Side-chain swaps in an antibody against an FeS cluster biogenesis protein

The target is an FeS cluster biogenesis domain-containing protein from Chloroflexota.

Target sequence: MKISDKAKQELLKIRTDRLKDPTKTLKIVTFPLWQGEGDFGIVIQEKFDTDVIIKDENGSELLSVDAHISETVEKAALDFIVVNNMPSFKIDIY

Starting antibody Fv, with heavy (H:) and light (L:) chains each numbered sequentially: VH: QVQLQESGPGLVKPSETLSLTCTVSGFSSSFYSDHWVRQAPGKGLEWLGLIKNDGNPKYNTPFTSRLTISVDTSKNQFSLKLSSVTAADTAVYYCARYDSNYDFHWGQGTLVTVSS VL: EIVLTQSPDFQSVTPKEKVTITCRASQSVHYVLHWYQQKPDQSPKLLIKHTSASDSGIPSRFSGSGSGTDFTLTINSLEAEDAATYYCQQIWKPTVTFGQGTKLEIK

All structures and binding outcomes here are computed predictions, and none is measured.

What does H:S33->G do in CDR-H1? It is predicted to impair binding severely relative to the parent, the best design so far. The serine rests against target F31, and with glycine the antibody cannot be placed reliably. Losing that packing, or loosening the loop, may be responsible.

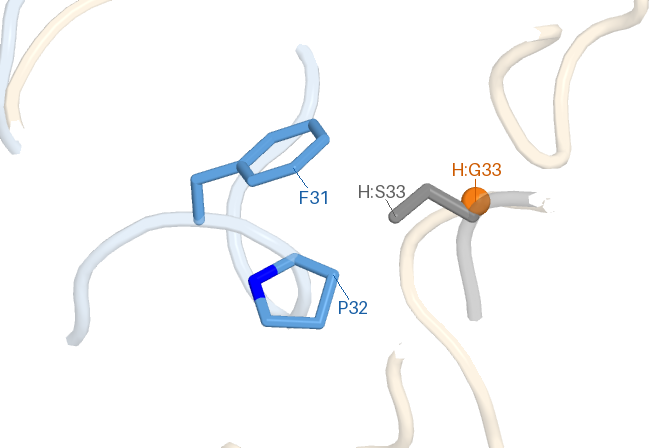
H:S33->G laid onto the parent's pose, with the old side chain in gray, the new residue in orange and target F31 and P32 in blue. In every panel, a dashed line is a polar contact in that particular model; the text follows the consensus of the predictions, so the two can differ.

How does the neighboring swap H:Y32->D fare? The predicted effect is negative. The tyrosine hydrogen-bonds to target Q35 through its backbone, and the mutant's binding arrangement is uncertain. Aspartate has the same backbone atoms, so the ring may help position the loop, or the new charge may be unwelcome.

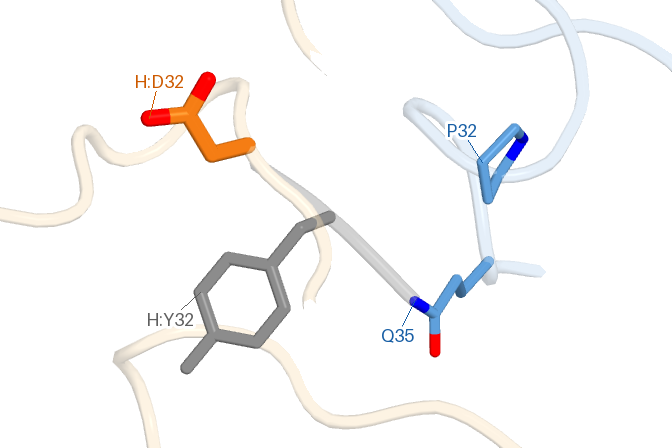
H:Y32->D with target P32 and Q35.

What about L:K93->R in CDR-L3? Predicted binding is about the same, so the parent stays. Lysine lies against target F31, whereas arginine forms a salt bridge with target D39. The mutant seems to trade one useful contact for another.

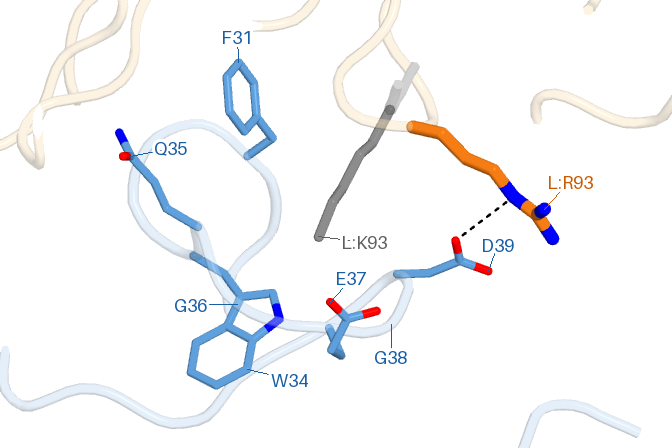
L:K93->R with target F31 and the stretch from W34 to D39.

Does H:F31->S in CDR-H1 make a difference? The predicted effect is neutral. Phenylalanine packs against target L33 and Q45, while serine gives up L33 and adds a hydrogen bond to Q45. Nearby H:S30 gains hydrogen bonds to target K24 and E46, which may offset the lost hydrophobic contact.

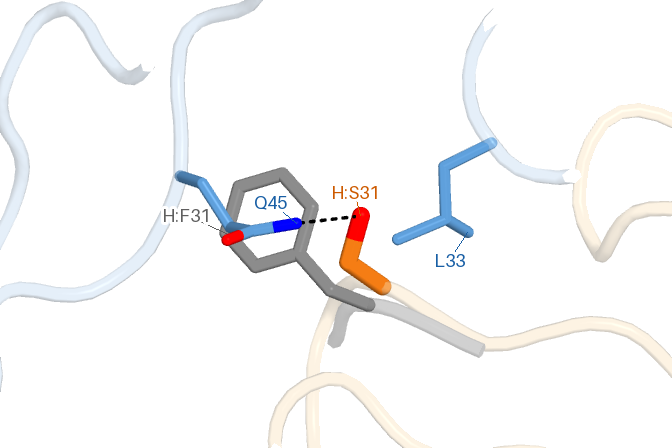
H:F31->S with target L33 and Q45, the parent laid onto the mutant's pose.

And H:F31->Y at the same position? This also leaves predicted binding essentially unchanged. Tyrosine keeps target L33 and Q45, reaches V29 and V43, and hydrogen-bonds to the L33 backbone, but H:Y102 loses touch with target H68. Richer contacts at one position need not make a better design, and H:F31 is retained.

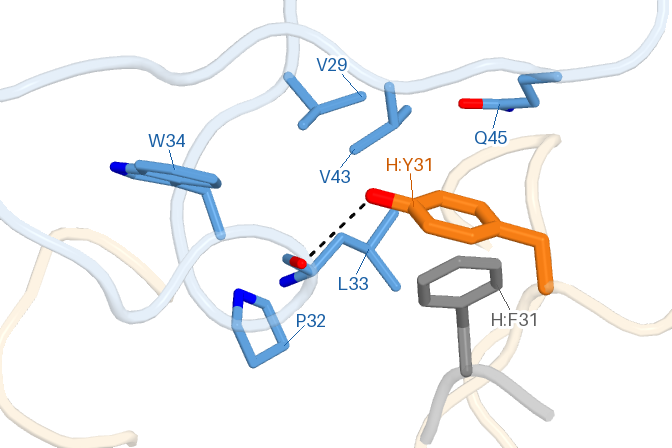
H:F31->Y among target V29, L33, V43 and Q45.

What follows from H:Y102->G in CDR-H3? Little change in binding is predicted. The tyrosine touches target P32, L33, D66 and H68 and hydrogen-bonds to D66, while glycine makes no lasting contact. The contacts do not explain why this loss is tolerated, and the parent keeps its tyrosine.

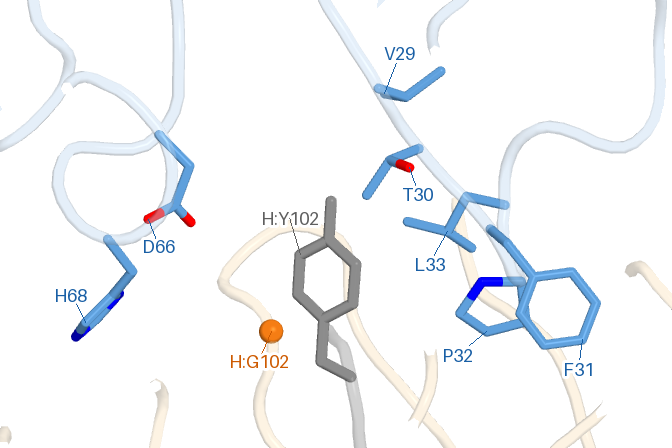
H:Y102->G with target P32, L33, D66 and H68.

How does L:K93->I compare with the parent? It is predicted to impair binding. Where lysine meets target F31, isoleucine yields no dependable model of the complex. Since arginine is tolerated, this position may need length, flexibility or positive charge more than hydrophobicity.

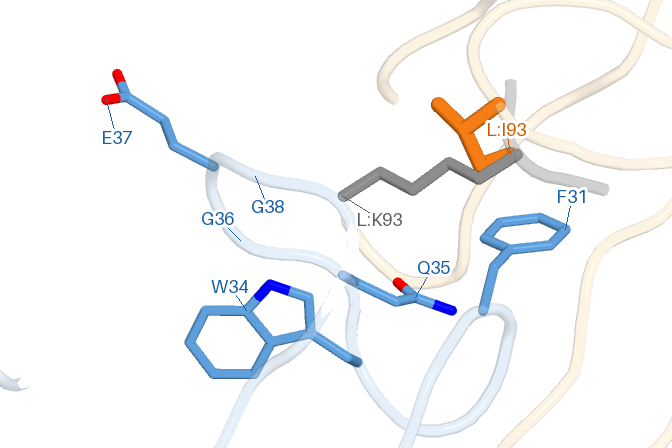
L:K93->I with target F31 and the stretch from W34 to G38.

What is the effect of H:S100->T in CDR-H3? The predicted effect is negative. Serine sits against target L33, and the threonine mutant has no well-defined placement. Threonine keeps the hydroxyl but adds a methyl close to the backbone, which may crowd the site or alter the loop.

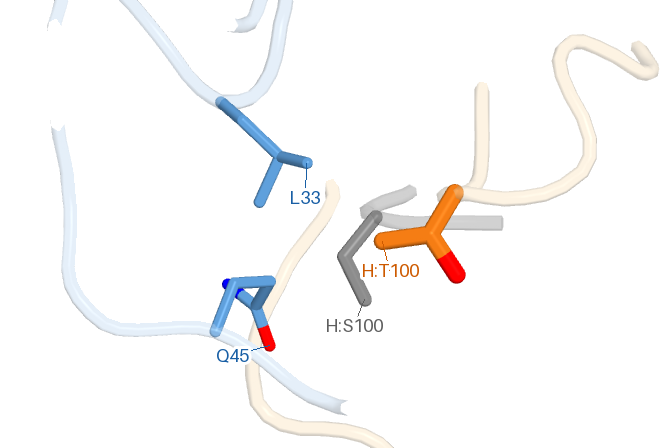
H:S100->T with target L33 and Q45.

In CDR-L2, what does L:H50->T do? Binding is predicted to suffer. The histidine leans on H68 in a target helix, and the mutant's contacts cannot be assigned with confidence. A short, branched threonine plausibly fails to replace the reach and flat surface of the ring.

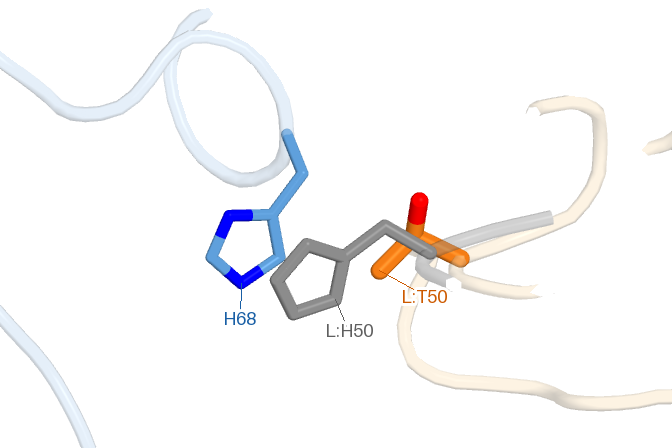
L:H50->T beside target H68.

Back in CDR-H1, how does H:S33->Y behave? The predicted effect is strongly negative. The parent's serine contacts target F31, but no convincing complex emerges with tyrosine. Taken with the glycine result, this suggests a position that needs a side chain yet has room only for a small one.

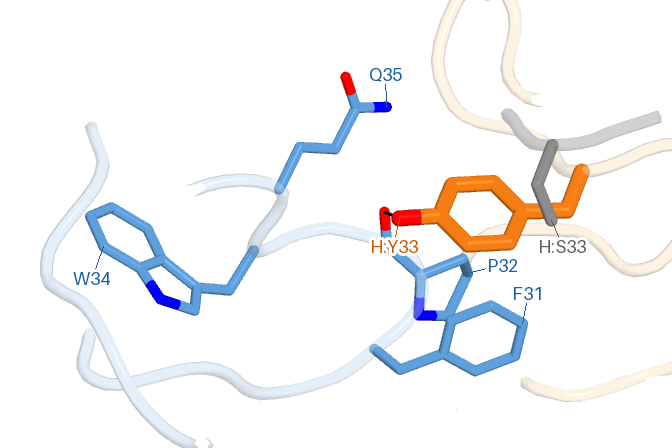
H:S33->Y with target F31, P32, W34 and Q35.

Does L:H30->Q in CDR-L1 shift anything? Predicted binding holds level, and the swap is not kept. Glutamine, like histidine, both touches and hydrogen-bonds to target T72, so either polar side chain seems able to fill the role. Elsewhere, H:F31 loses its contact with target Q45.

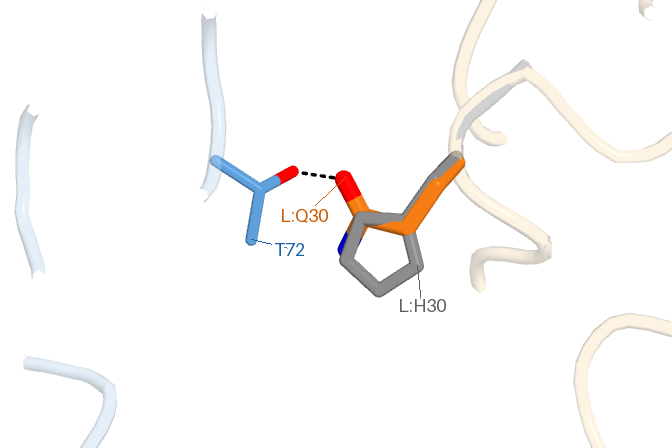
L:H30->Q beside target T72.

What happens with L:K93->H? This mutant is predicted to impair binding. Its placement is too uncertain to show what replaces the lysine's contact with target F31. Histidine is shorter than lysine and mostly uncharged at neutral pH, so the result fits a preference for a long, positive side chain near target D39.

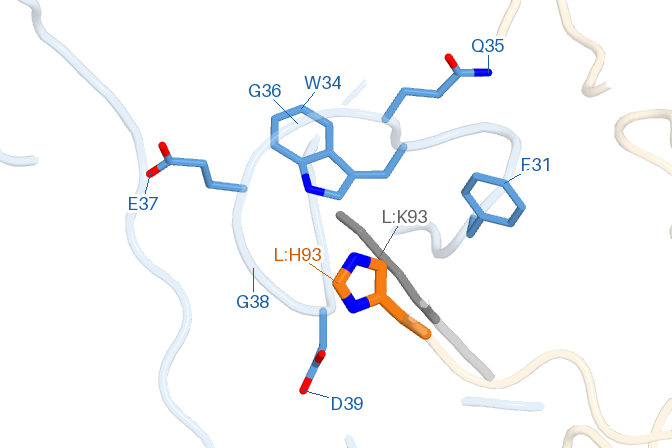
L:K93->H laid onto the parent's pose, with target F31 and the stretch from W34 to D39.

Where does H:N101->Q in CDR-H3 lead? It is predicted to improve binding greatly, and this mutant becomes the parent. Asparagine only grazes target F48. Glutamine, longer by one methylene, packs against that ring, and its backbone hydrogen-bonds to target H68. H:Y102 also gains target T30 and loses H68, while L:W92 loses target F40. The extra reach probably lets the loop seat more favorably.

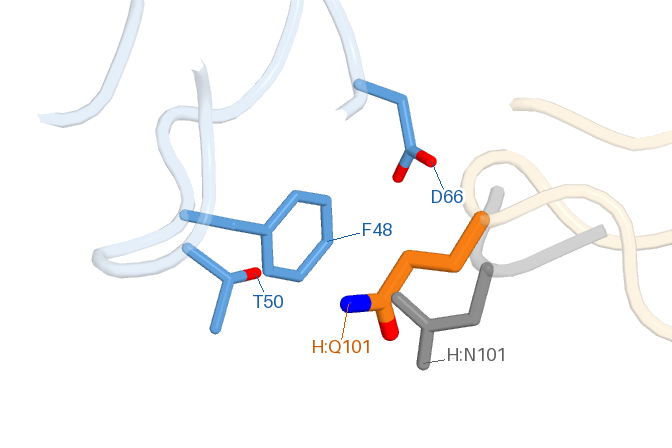
H:N101->Q with target F48, T50 and D66, the earlier binder laid onto the mutant's pose.

On this parent, what does L:Y31->W do in CDR-L1? The predicted effect is negative. Tyrosine lies against target E71, whereas tryptophan contacts T72 and K75 along the same helix. The larger ring system may not fit beside E71, and its new contacts apparently do not compensate.

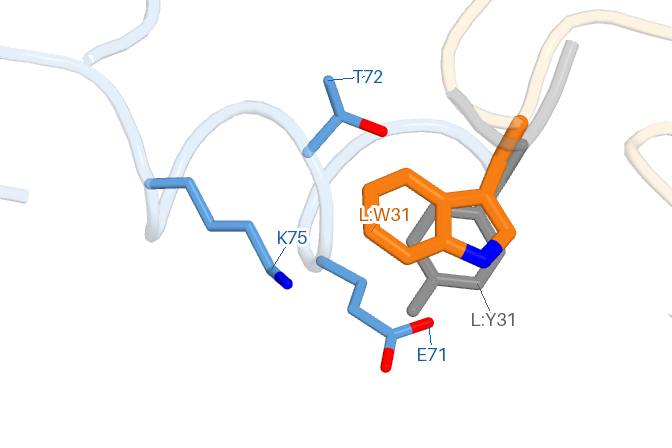
L:Y31->W with target E71, T72 and K75.

And L:Y31->L? This swap is predicted to improve binding, and it joins H:Q101 in the parent. Leucine packs against target E71 just as tyrosine does, so contacts alone do not explain the gain. The order of leucine, tyrosine and tryptophan suggests that a more compact side chain suits this helix surface.

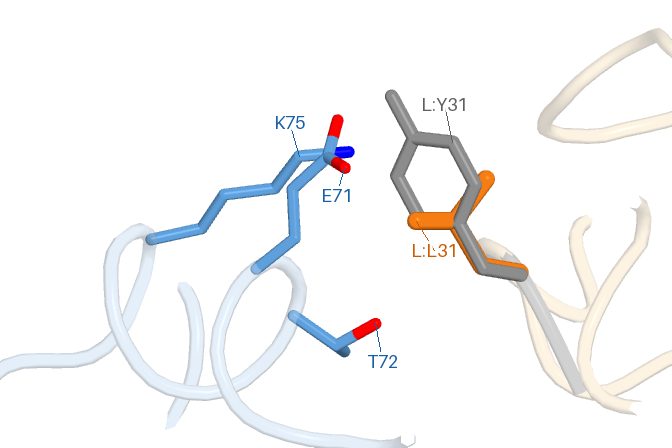
L:Y31->L with target E71, T72 and K75.

How does H:Q101->S fare? It is predicted to impair binding, so glutamine stays. Serine preserves the backbone hydrogen bond to target H68 but loses the packing against F48, and H:Y102 comes away from target T30. With both serine and asparagine behind glutamine, reaching F48 appears to matter beyond the backbone bond.

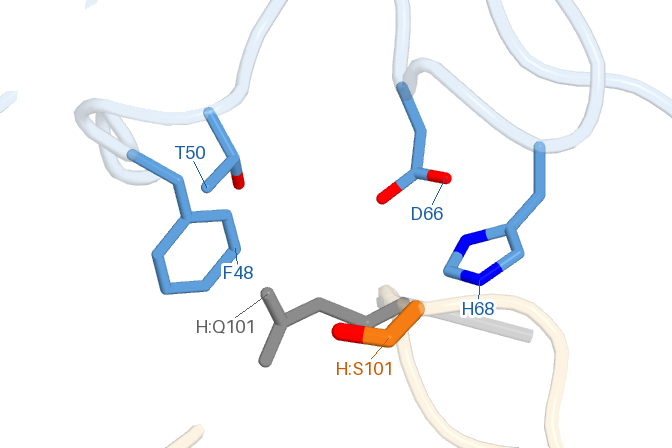
H:Q101->S with target F48, T50, D66 and H68.

What comes of H:K58->Y in CDR-H2? The predicted effect is negative and large. Both residues contact target F31, and the visible loss is a contact that H:S33 makes with target P32 in this parent. That hardly explains the size of the drop, although a rigid ring or the missing charge could disturb the fit around this target loop.

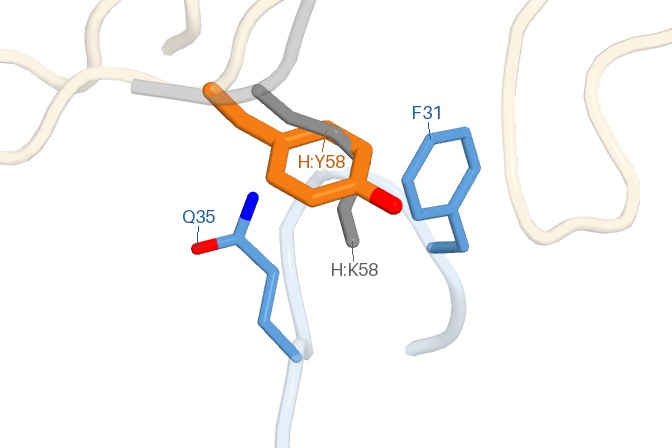
H:K58->Y with target F31 and Q35.

What does H:Y98->F do in CDR-H3? The predicted effect is positive, and the swap is kept. Tyrosine contacts target P32, while phenylalanine contacts both P32 and L33. The H:N56 backbone gains a hydrogen bond to target Q35, L:W92 reaches target T72 and L:V96 meets target F31. Meanwhile, H:S33 and H:K58 lose target P32 and F31, respectively. Removing the hydroxyl may let the ring settle against this nonpolar loop without burying a polar group.

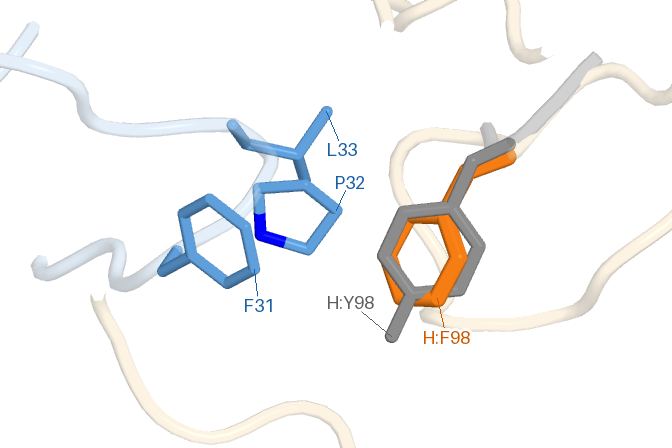
H:Y98->F with target F31, P32 and L33.

The best design overall carries H:N101->Q / L:Y31->L / H:Y98->F. It is predicted to bind far better than the start, and its interface is modelled with confidence.

Its sequence is: VH: QVQLQESGPGLVKPSETLSLTCTVSGFSSSFYSDHWVRQAPGKGLEWLGLIKNDGNPKYNTPFTSRLTISVDTSKNQFSLKLSSVTAADTAVYYCARFDSQYDFHWGQGTLVTVSS VL: EIVLTQSPDFQSVTPKEKVTITCRASQSVHLVLHWYQQKPDQSPKLLIKHTSASDSGIPSRFSGSGSGTDFTLTINSLEAEDAATYYCQQIWKPTVTFGQGTKLEIK

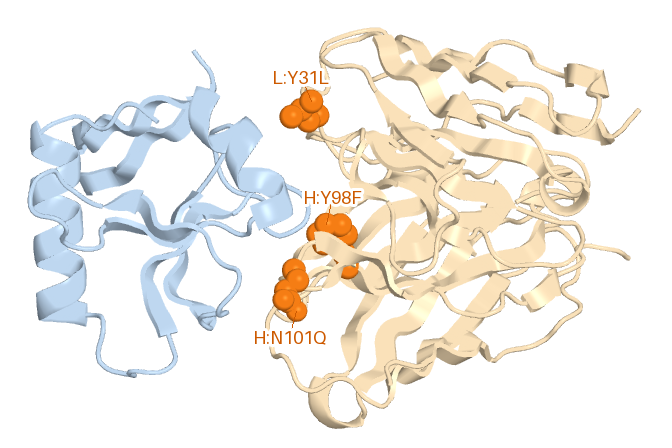
The whole final complex, with the target in pale blue, the binder in pale orange and the side chains of H:F98, H:Q101 and L:L31 as orange spheres.

The predictions favor a binder that surrounds the target's F31, P32 and L33 loop with largely nonpolar surface. H:L50, L:I91 and L:V96 meet target F31, while H:F98 covers P32 and L33 and does better without a hydroxyl. At H:101 they favor glutamine, long enough to reach target F48 while its backbone bonds to H68. Along the target's helical surface, they favor histidine at L:50 against H68 and a compact leucine at L:31 against E71. Near target D39, L:93 does best with a long, positive lysine or arginine.

The predictions tolerate the swaps tried at H:31, H:102 and L:30, even though all of these positions touch the target. They argue for keeping the small serines at H:33 and H:100, and for avoiding aspartate at H:32, tyrosine at H:58, shorter side chains at H:101, tryptophan at L:31, threonine at L:50, and isoleucine or histidine at L:93.